Student: The target is the cobalamin (vitamin B12) biosynthesis protein CbiX from Oceanospirillaceae: MRVLLVLAHGSRVVKSNEEVVALATELSEKMPEYDRVEPCFLELTEPRFSRVLADVATESVTEIVVYPHFLAEGRHVRDDVPDIIRQFESTHPGVKVVLKPYLGMWQGLSDFIAAGLIGKSENIERTILD

The starting nanobody, numbered sequentially, is: EVQLVESGGGVVQPGGSLRLSCVASRIGSILEMVAWYRQTPGNQRDWLATITIKGYATYADSVKGRFTVSRDNAKNTVYLQMNSLRPEDTALYYCRDDGTDYWGQGTLVTVSS

Predicted structure:
């Protein structure tokens, strides 16, 4: 069983958290190669990253892929996320955790942004109108 | 802050079902992203499920498949349907709007033979 975790910081702004939950749901629909896609948060909002790691580890999980939904390298990406993963791995040696680059490091990000600014309005319009 | 009121708790036999309700205490308060928790004596509140205003739901593994969170936006109400109840589900149940630190009185669920 392969699991994808969509990891965000968490926010007191409810809309921000709802966007992460929606993204995880949409990715679940788009990515049948994962048996589960779950949202999780470092702070403020449930479910917490460390809790979701522990929850999924109680099943027949072979690989957990962590996608950090951050635009830039901050303290959380540099320190907190790897620390939580190392602590989890120390108690779950049979489970492989793959930490992906945060969104801001993705090779195609500038192309995606440029295309959006040129006016692929269907995606931008949907986001604005929501 | 949105103040929420839980209801629908009671005594039920193992294997039984209950539906909890979560409503705003003031007219005009809109439920947004609502989460359900439960608490046993001496322990911290334990997260169970969350539902967004658009209806996306997330569950703790301990209740997945047995509990279903839903909402009726026309009634401004969130529900927790609890099926296949077990004695370990005995707890005080709370709902909370994600953007607030408010906790209501909760509604007691007792699962006993």
């Amino acid at each position: 069983m392969r699991v994808l975790l969509v990891l965000a910081h968490g926010s007191r702004v409810v809309k921000s958290n709802e966007e992460v939950v929606a993204l995880a749901t949409e990715l679940s629909e788009k990515m049948p190669e994962y048996d589960r896609v779950e949202p999780c948060f470092l702070e403020l909002t449930e479910p917490r990253f460390s809790r979701v790691l522990a929850d999924v580890a109680t099943e027949s999980v072979t690989e957990i892929v962590v996608y950090p939904h951050f635009l830039a390298e901050g303290r959380h990406v540099r320190d907190d996320v790897p620390d939580i993963i190392r602590q989890f791995e120390s108690t779950h040696p049979g489970v492989k955790v793959v930490l992906k680059p945060y969104l801001g490091m993705w090779q195609g990000l500038s192309d995606f942004i440029a295309a959006g600014l040129i006016g692929k309005s269907e995606n931008i319009e949907r986001t604005i109108l929501d | 802050e949105v103040q929420l009121v839980e209801s629908g708790g009671g005594v039920v036999q193992p294997g039984g079902s209950l539906r909890l309700s979560c409503v705003a205490s003031r007219i005009g308060s809109i439920l947004e992203m609502v989460a359900w928790y439960r608490q046993t004596p001496g322990n911290q509140r334990d997260w169970l499920a969350t539902i967004t205003i658009k209806g996306y739901a997330t569950y703790a593994d301990s209740v997945k498949g047995r509990f279903t969170v839903s909402r009726d936006n026309a009634k401004n109400t969130v529900y927790l349907q609890m099926n296949s109840l077990r004695p370990e589900d005995t707890a005080l149940y709370y709902c909370r709007d994600d953007g607030t630190d408010y906790w209501g009185q909760g509604t007691l669920v007792t699962v006993s033979s």

Tutor: Every structure and outcome here comes from computer prediction, with nothing measured in a lab.

Student: Does E32Y+I53Y+D101R hurt or help binding?

Tutor: It is predicted to hurt, so the start remains the current lead. Originally, the binder's E32 grazes target V14 and E18, I53 packs against E18 and hydrogen-bonds to it through the backbone, and D101 forms a salt bridge with target R12. The variant has no reliable pose. Arginine might repel R12, or the tyrosines might crowd the helix carrying E18.

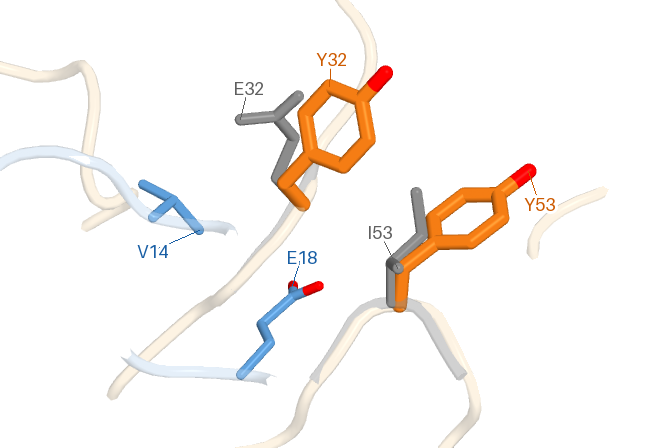
I53Y and E32Y overlaid on the earlier pose near target V14 and E18, with old side chains gray, new ones orange and target residues blue. The close-ups each come from a single predicted structure, whose polar contacts are dashed; the description keeps to bonds found in a majority of the models.

Student: Is E32L+T50H+Y56F favourable or unfavourable?

Tutor: Unfavourable in the prediction, and we keep the start. In CDR2, T50 brushes target E46, while Y56 rests on target A22 and T25. The variant cannot be placed confidently, and the effects of its swaps cannot be separated.

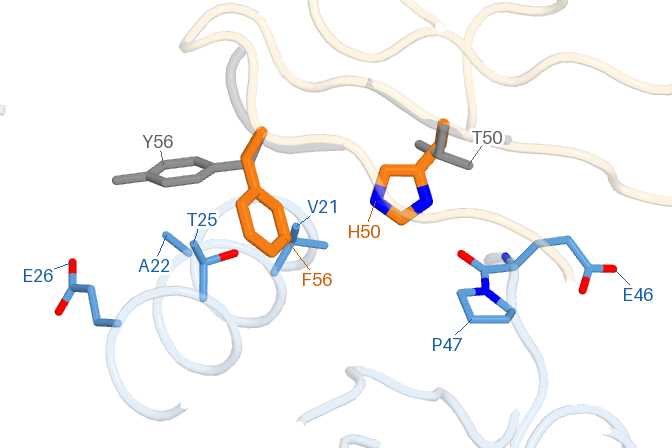
Y56F and T50H overlaid on the earlier pose near target A22, T25 and E46.

Student: How does D101M alone alter the interaction?

Tutor: The modelled interaction is diminished, so the swap is dropped. Methionine cannot make this CDR3 aspartate's salt bridge with target R12, and no dependable pose remains. That suggests the negative charge helps anchor the starting design.

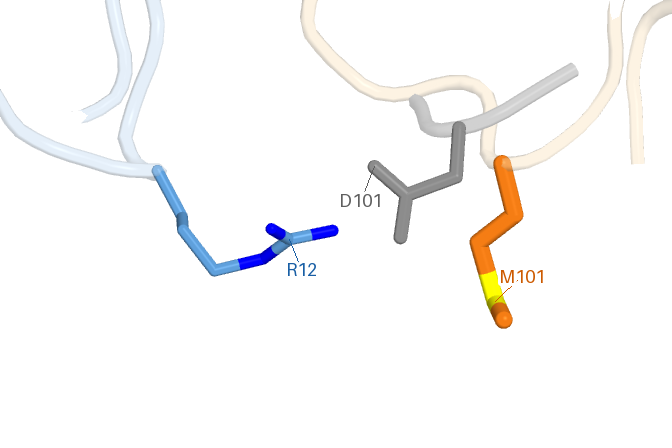
D101M overlaid on the earlier pose beside target R12.

Student: What does Y56I do to the interaction?

Tutor: It is expected to tighten it, and this becomes the current lead. Tyrosine lies on target A22 and T25, whereas isoleucine packs against V21 and A22. A compact, branched hydrocarbon probably fits this nonpolar patch of helix better than a long aromatic side chain.

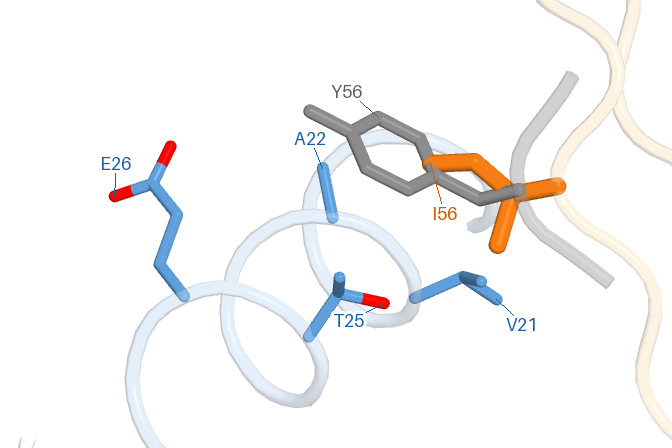
Y56I beside target V21, A22 and T25.

Student: Does R96V help or hurt?

Tutor: It hurts predicted binding badly and is discarded. R96, in CDR3, only skims target L44, yet valine leaves no trustworthy pose. Such a faint contact does not explain the loss.

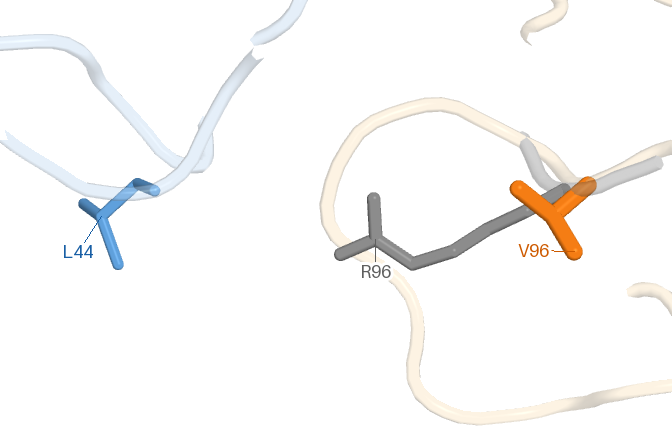
R96V near target L44.

Student: Is R96K favourable or unfavourable?

Tutor: Neither; it looks neutral in the prediction, and the current lead keeps arginine. Lysine makes no lasting target contact, so touching L44 seems dispensable. Taken with valine, this suggests that length or positive charge matters here, perhaps to support the binder's own loop.

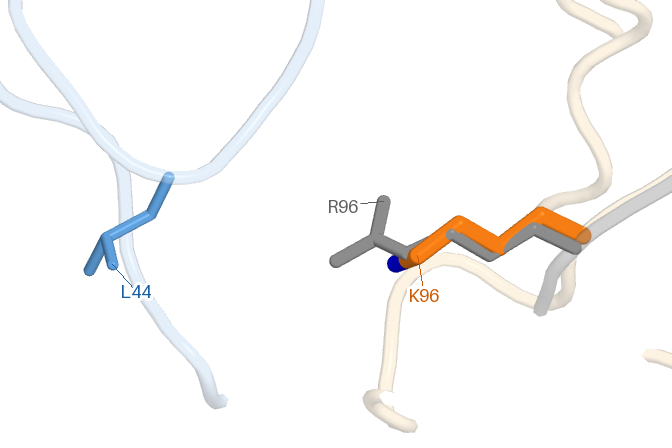
R96K near target L44.

Student: How does I56L+D98S+G99K alter the interaction?

Tutor: The computed interaction is greatly diminished, and the current lead stands. Beforehand, I56 sits on target V21 and A22, D98 hydrogen-bonds to target N17 and T45, and G99 lightly touches target R12 and V14. Afterwards the pose is uncertain. Lysine near R12 could be repelled, but the other swaps may contribute.

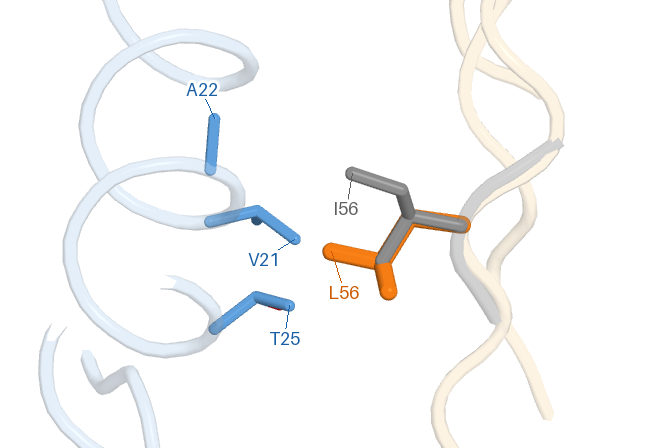
I56L overlaid on the earlier pose near target V21, A22 and T25.

Student: What does I30R+E32T+I53S do to the interaction?

Tutor: It tightens the predicted interaction greatly, and all three swaps enter the current lead. In CDR1, position 30 has no steady target contact either way, and T32 grazes target V14 and E18 much as glutamate does. In CDR2, S53 keeps the backbone hydrogen bond to E18 and trades packing for further hydrogen bonding. A hydroxyl suits a carboxylate, and removing E32 may ease repulsion from E18, though neither effect is isolated.

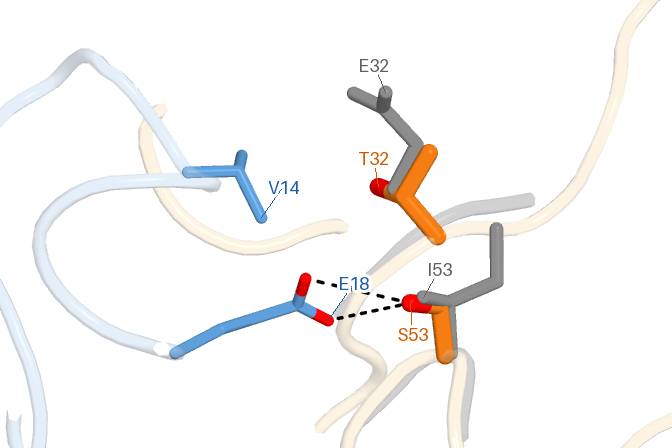
I53S and E32T beside target V14 and E18.

Student: Does T50N+T52L+R96S hurt or help?

Tutor: It is predicted to hurt severely, so none is kept. The current lead has T52 against target E18 and V21, with T50 just reaching target E46 and R96 just reaching L44. The variant finds no convincing pose. Serine, like valine, removes the long positive side chain at 96, although the CDR2 swaps could also be responsible.

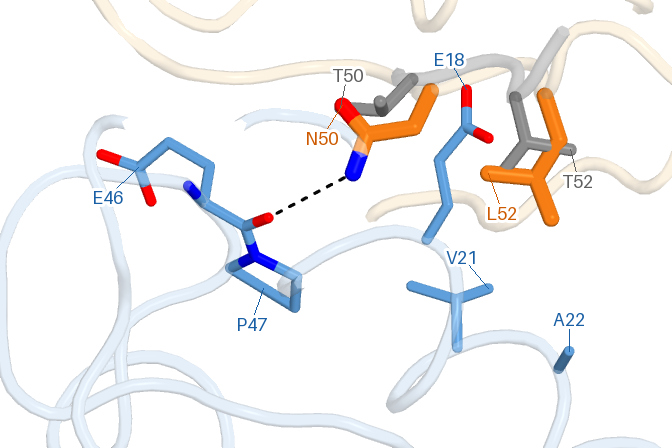
T52L and T50N near target E18, V21 and E46.

Student: Is T50F+I56T+D98E favourable or unfavourable?

Tutor: Strongly unfavourable as modelled, with no change of lead. The swaps replace T50 beside target E46, I56 on target V21 and A22, and D98, which packs on target V14 and bonds to N17 and T45. The new contacts cannot be read with confidence. Added bulk at 50, polarity at 56 or extra reach at 98 could each interfere.

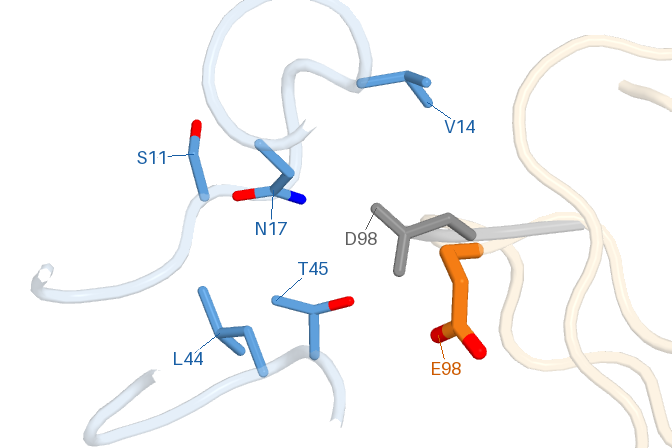
D98E overlaid on the earlier pose near target V14, N17 and T45.

Student: How does T50V alone alter the interaction?

Tutor: The predicted interaction is diminished, so threonine stays. Valine still brushes target E46 and now also P47. Elsewhere, binder Y37 gains a hydrogen bond to E46, and binder D61 is no longer close to the like charge of target E59. Those changes do not explain a loss. Since valine and threonine are similar in shape, the hydroxyl may matter.

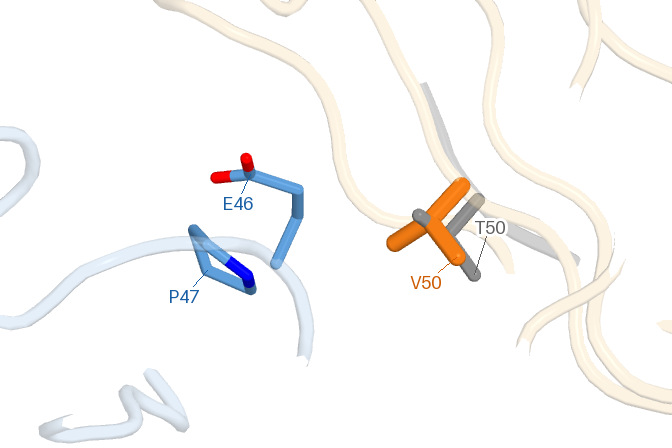
T50V beside target E46 and P47.

Student: What does T32K+T52F+T58A do to the interaction?

Tutor: It is expected to loosen it sharply, and the current lead holds. T32 lies at the edge of target V14 and E18, T52 packs on E18 and V21, and T58 rests on target P47. No credible pose emerges after the swaps. Phenylalanine may be too large against the helix, while alanine offers P47 less surface.

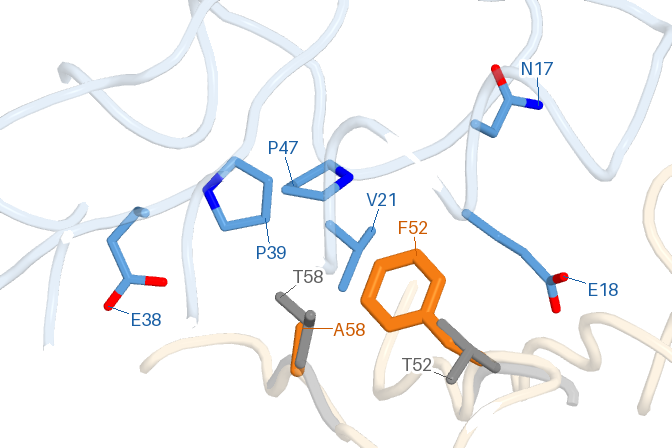
T52F and T58A overlaid on the earlier pose near target E18, V21 and P47.

Student: Does T50M+T52Y+D98L help or hurt?

Tutor: It hurts a great deal in the prediction and is set aside. The earlier contacts, T50 with target E46, T52 with E18 and V21, and D98 with V14, N17 and T45, give way to an unresolved pose. Leucine, phenylalanine and tyrosine at 52 all accompany large losses, suggesting limited room, but always alongside other swaps.

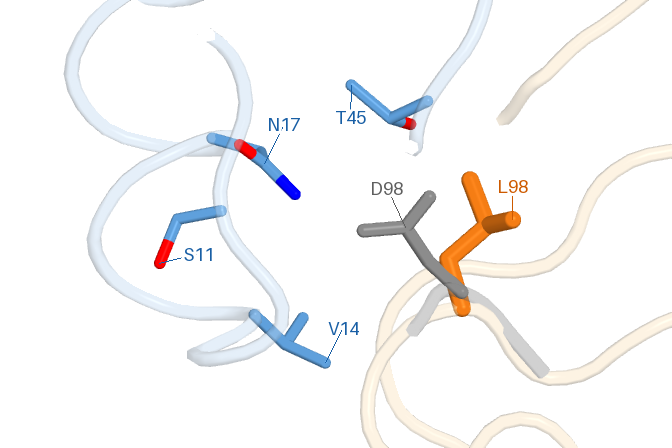
D98L overlaid on the earlier pose near target V14, N17 and T45.

Student: Is K54E+A57T+D98F favourable or unfavourable?

Tutor: Favourable in the prediction, and all three join the current lead. CDR2 positions 54 and 57 have no steady target contact before or after. F98 packs on target T45, giving up aspartate's hydrogen bonds and its contact with V14. Binder Y37 gains a hydrogen bond to target E46, while binder M33 loses its packing on target N17. The ring may compensate for the lost bonds, but the other swaps could act indirectly.

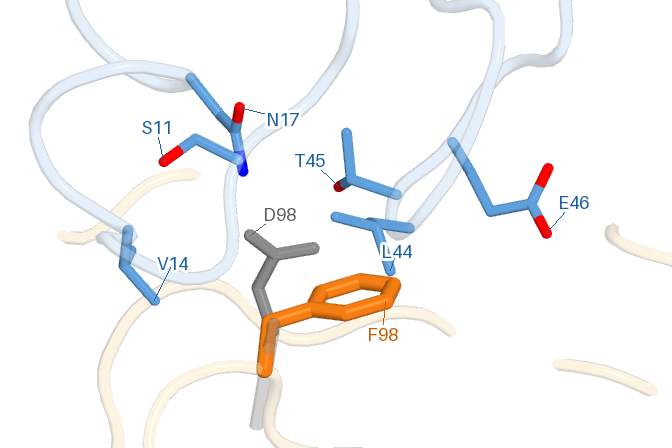
D98F near target V14, N17 and T45.

Student: How does I56Y+F98L+T100S alter the interaction?

Tutor: The computed interaction is diminished, so these swaps are left out. Tyrosine at 56 returns to target A22 and T25, abandoning V21. L98 only grazes target T45 and E46, and position 100 has no steady contact either way. Binder T58 picks up target P39, and D61 loses its proximity to target E59. The loss fits the earlier preference for isoleucine at 56, though looser packing at 98 may contribute.

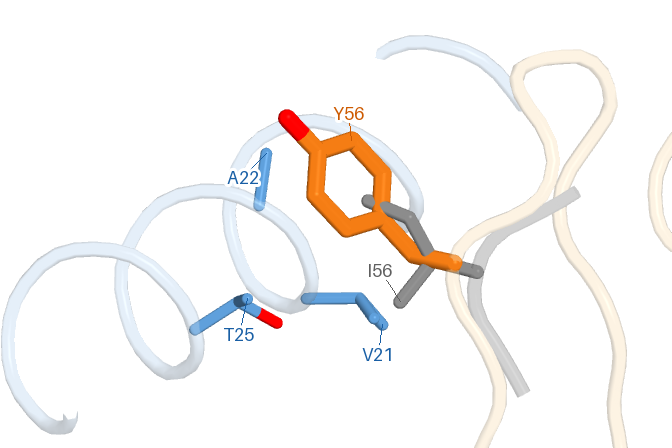
I56Y beside target V21, A22 and T25.

Student: Which design is best overall?

Tutor: The one carrying I30R+E32T+I53S+K54E+Y56I+A57T+D98F. Its predicted binding is far better than the start's, and its interface is modelled with confidence: EVQLVESGGGVVQPGGSLRLSCVASRIGSRLTMVAWYRQTPGNQRDWLATITSEGITTYADSVKGRFTVSRDNAKNTVYLQMNSLRPEDTALYYCRDFGTDYWGQGTLVTVSS

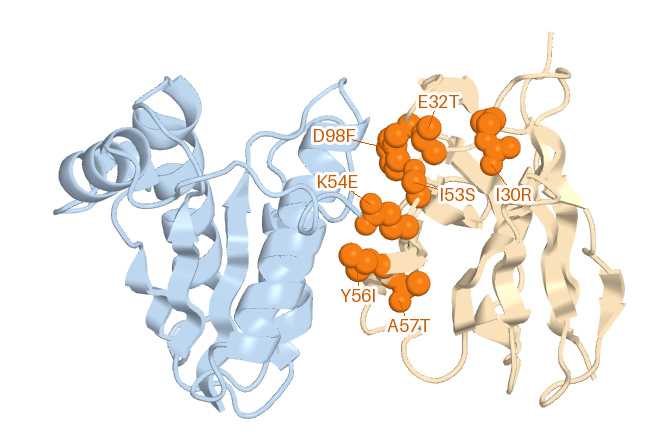
The final complex, with the target pale blue, the binder pale orange and side chains that differ from the start shown as orange spheres.

Student: What does this target want from a binder?

Tutor: Along the target helix from V14 to A22, the predictions favour modest side chains: M33 against V14 and E18, T52 against E18 and V21, and isoleucine at 56 on V21 and A22. Serine at 53 to bond with E18 and threonine at 32 are supported only within a group of swaps.

On the target's T45 to P47 loop, the best design sets aromatic F98 on T45, Y37 on E46, and W47 and T58 on P47. Its framework also contacts target R51 through W47, and forms salt bridges from D46 to R51 and from D61 to target R36, though no trial varies these framework residues.

The predictions also favour keeping threonine at 50, arginine or lysine at 96, and aspartate at 101, although its bridge to target R12 is not among the final contacts. They argue against tyrosine at 56, valine at 50 or 96, methionine at 101 and, more tentatively, bulky side chains at 52.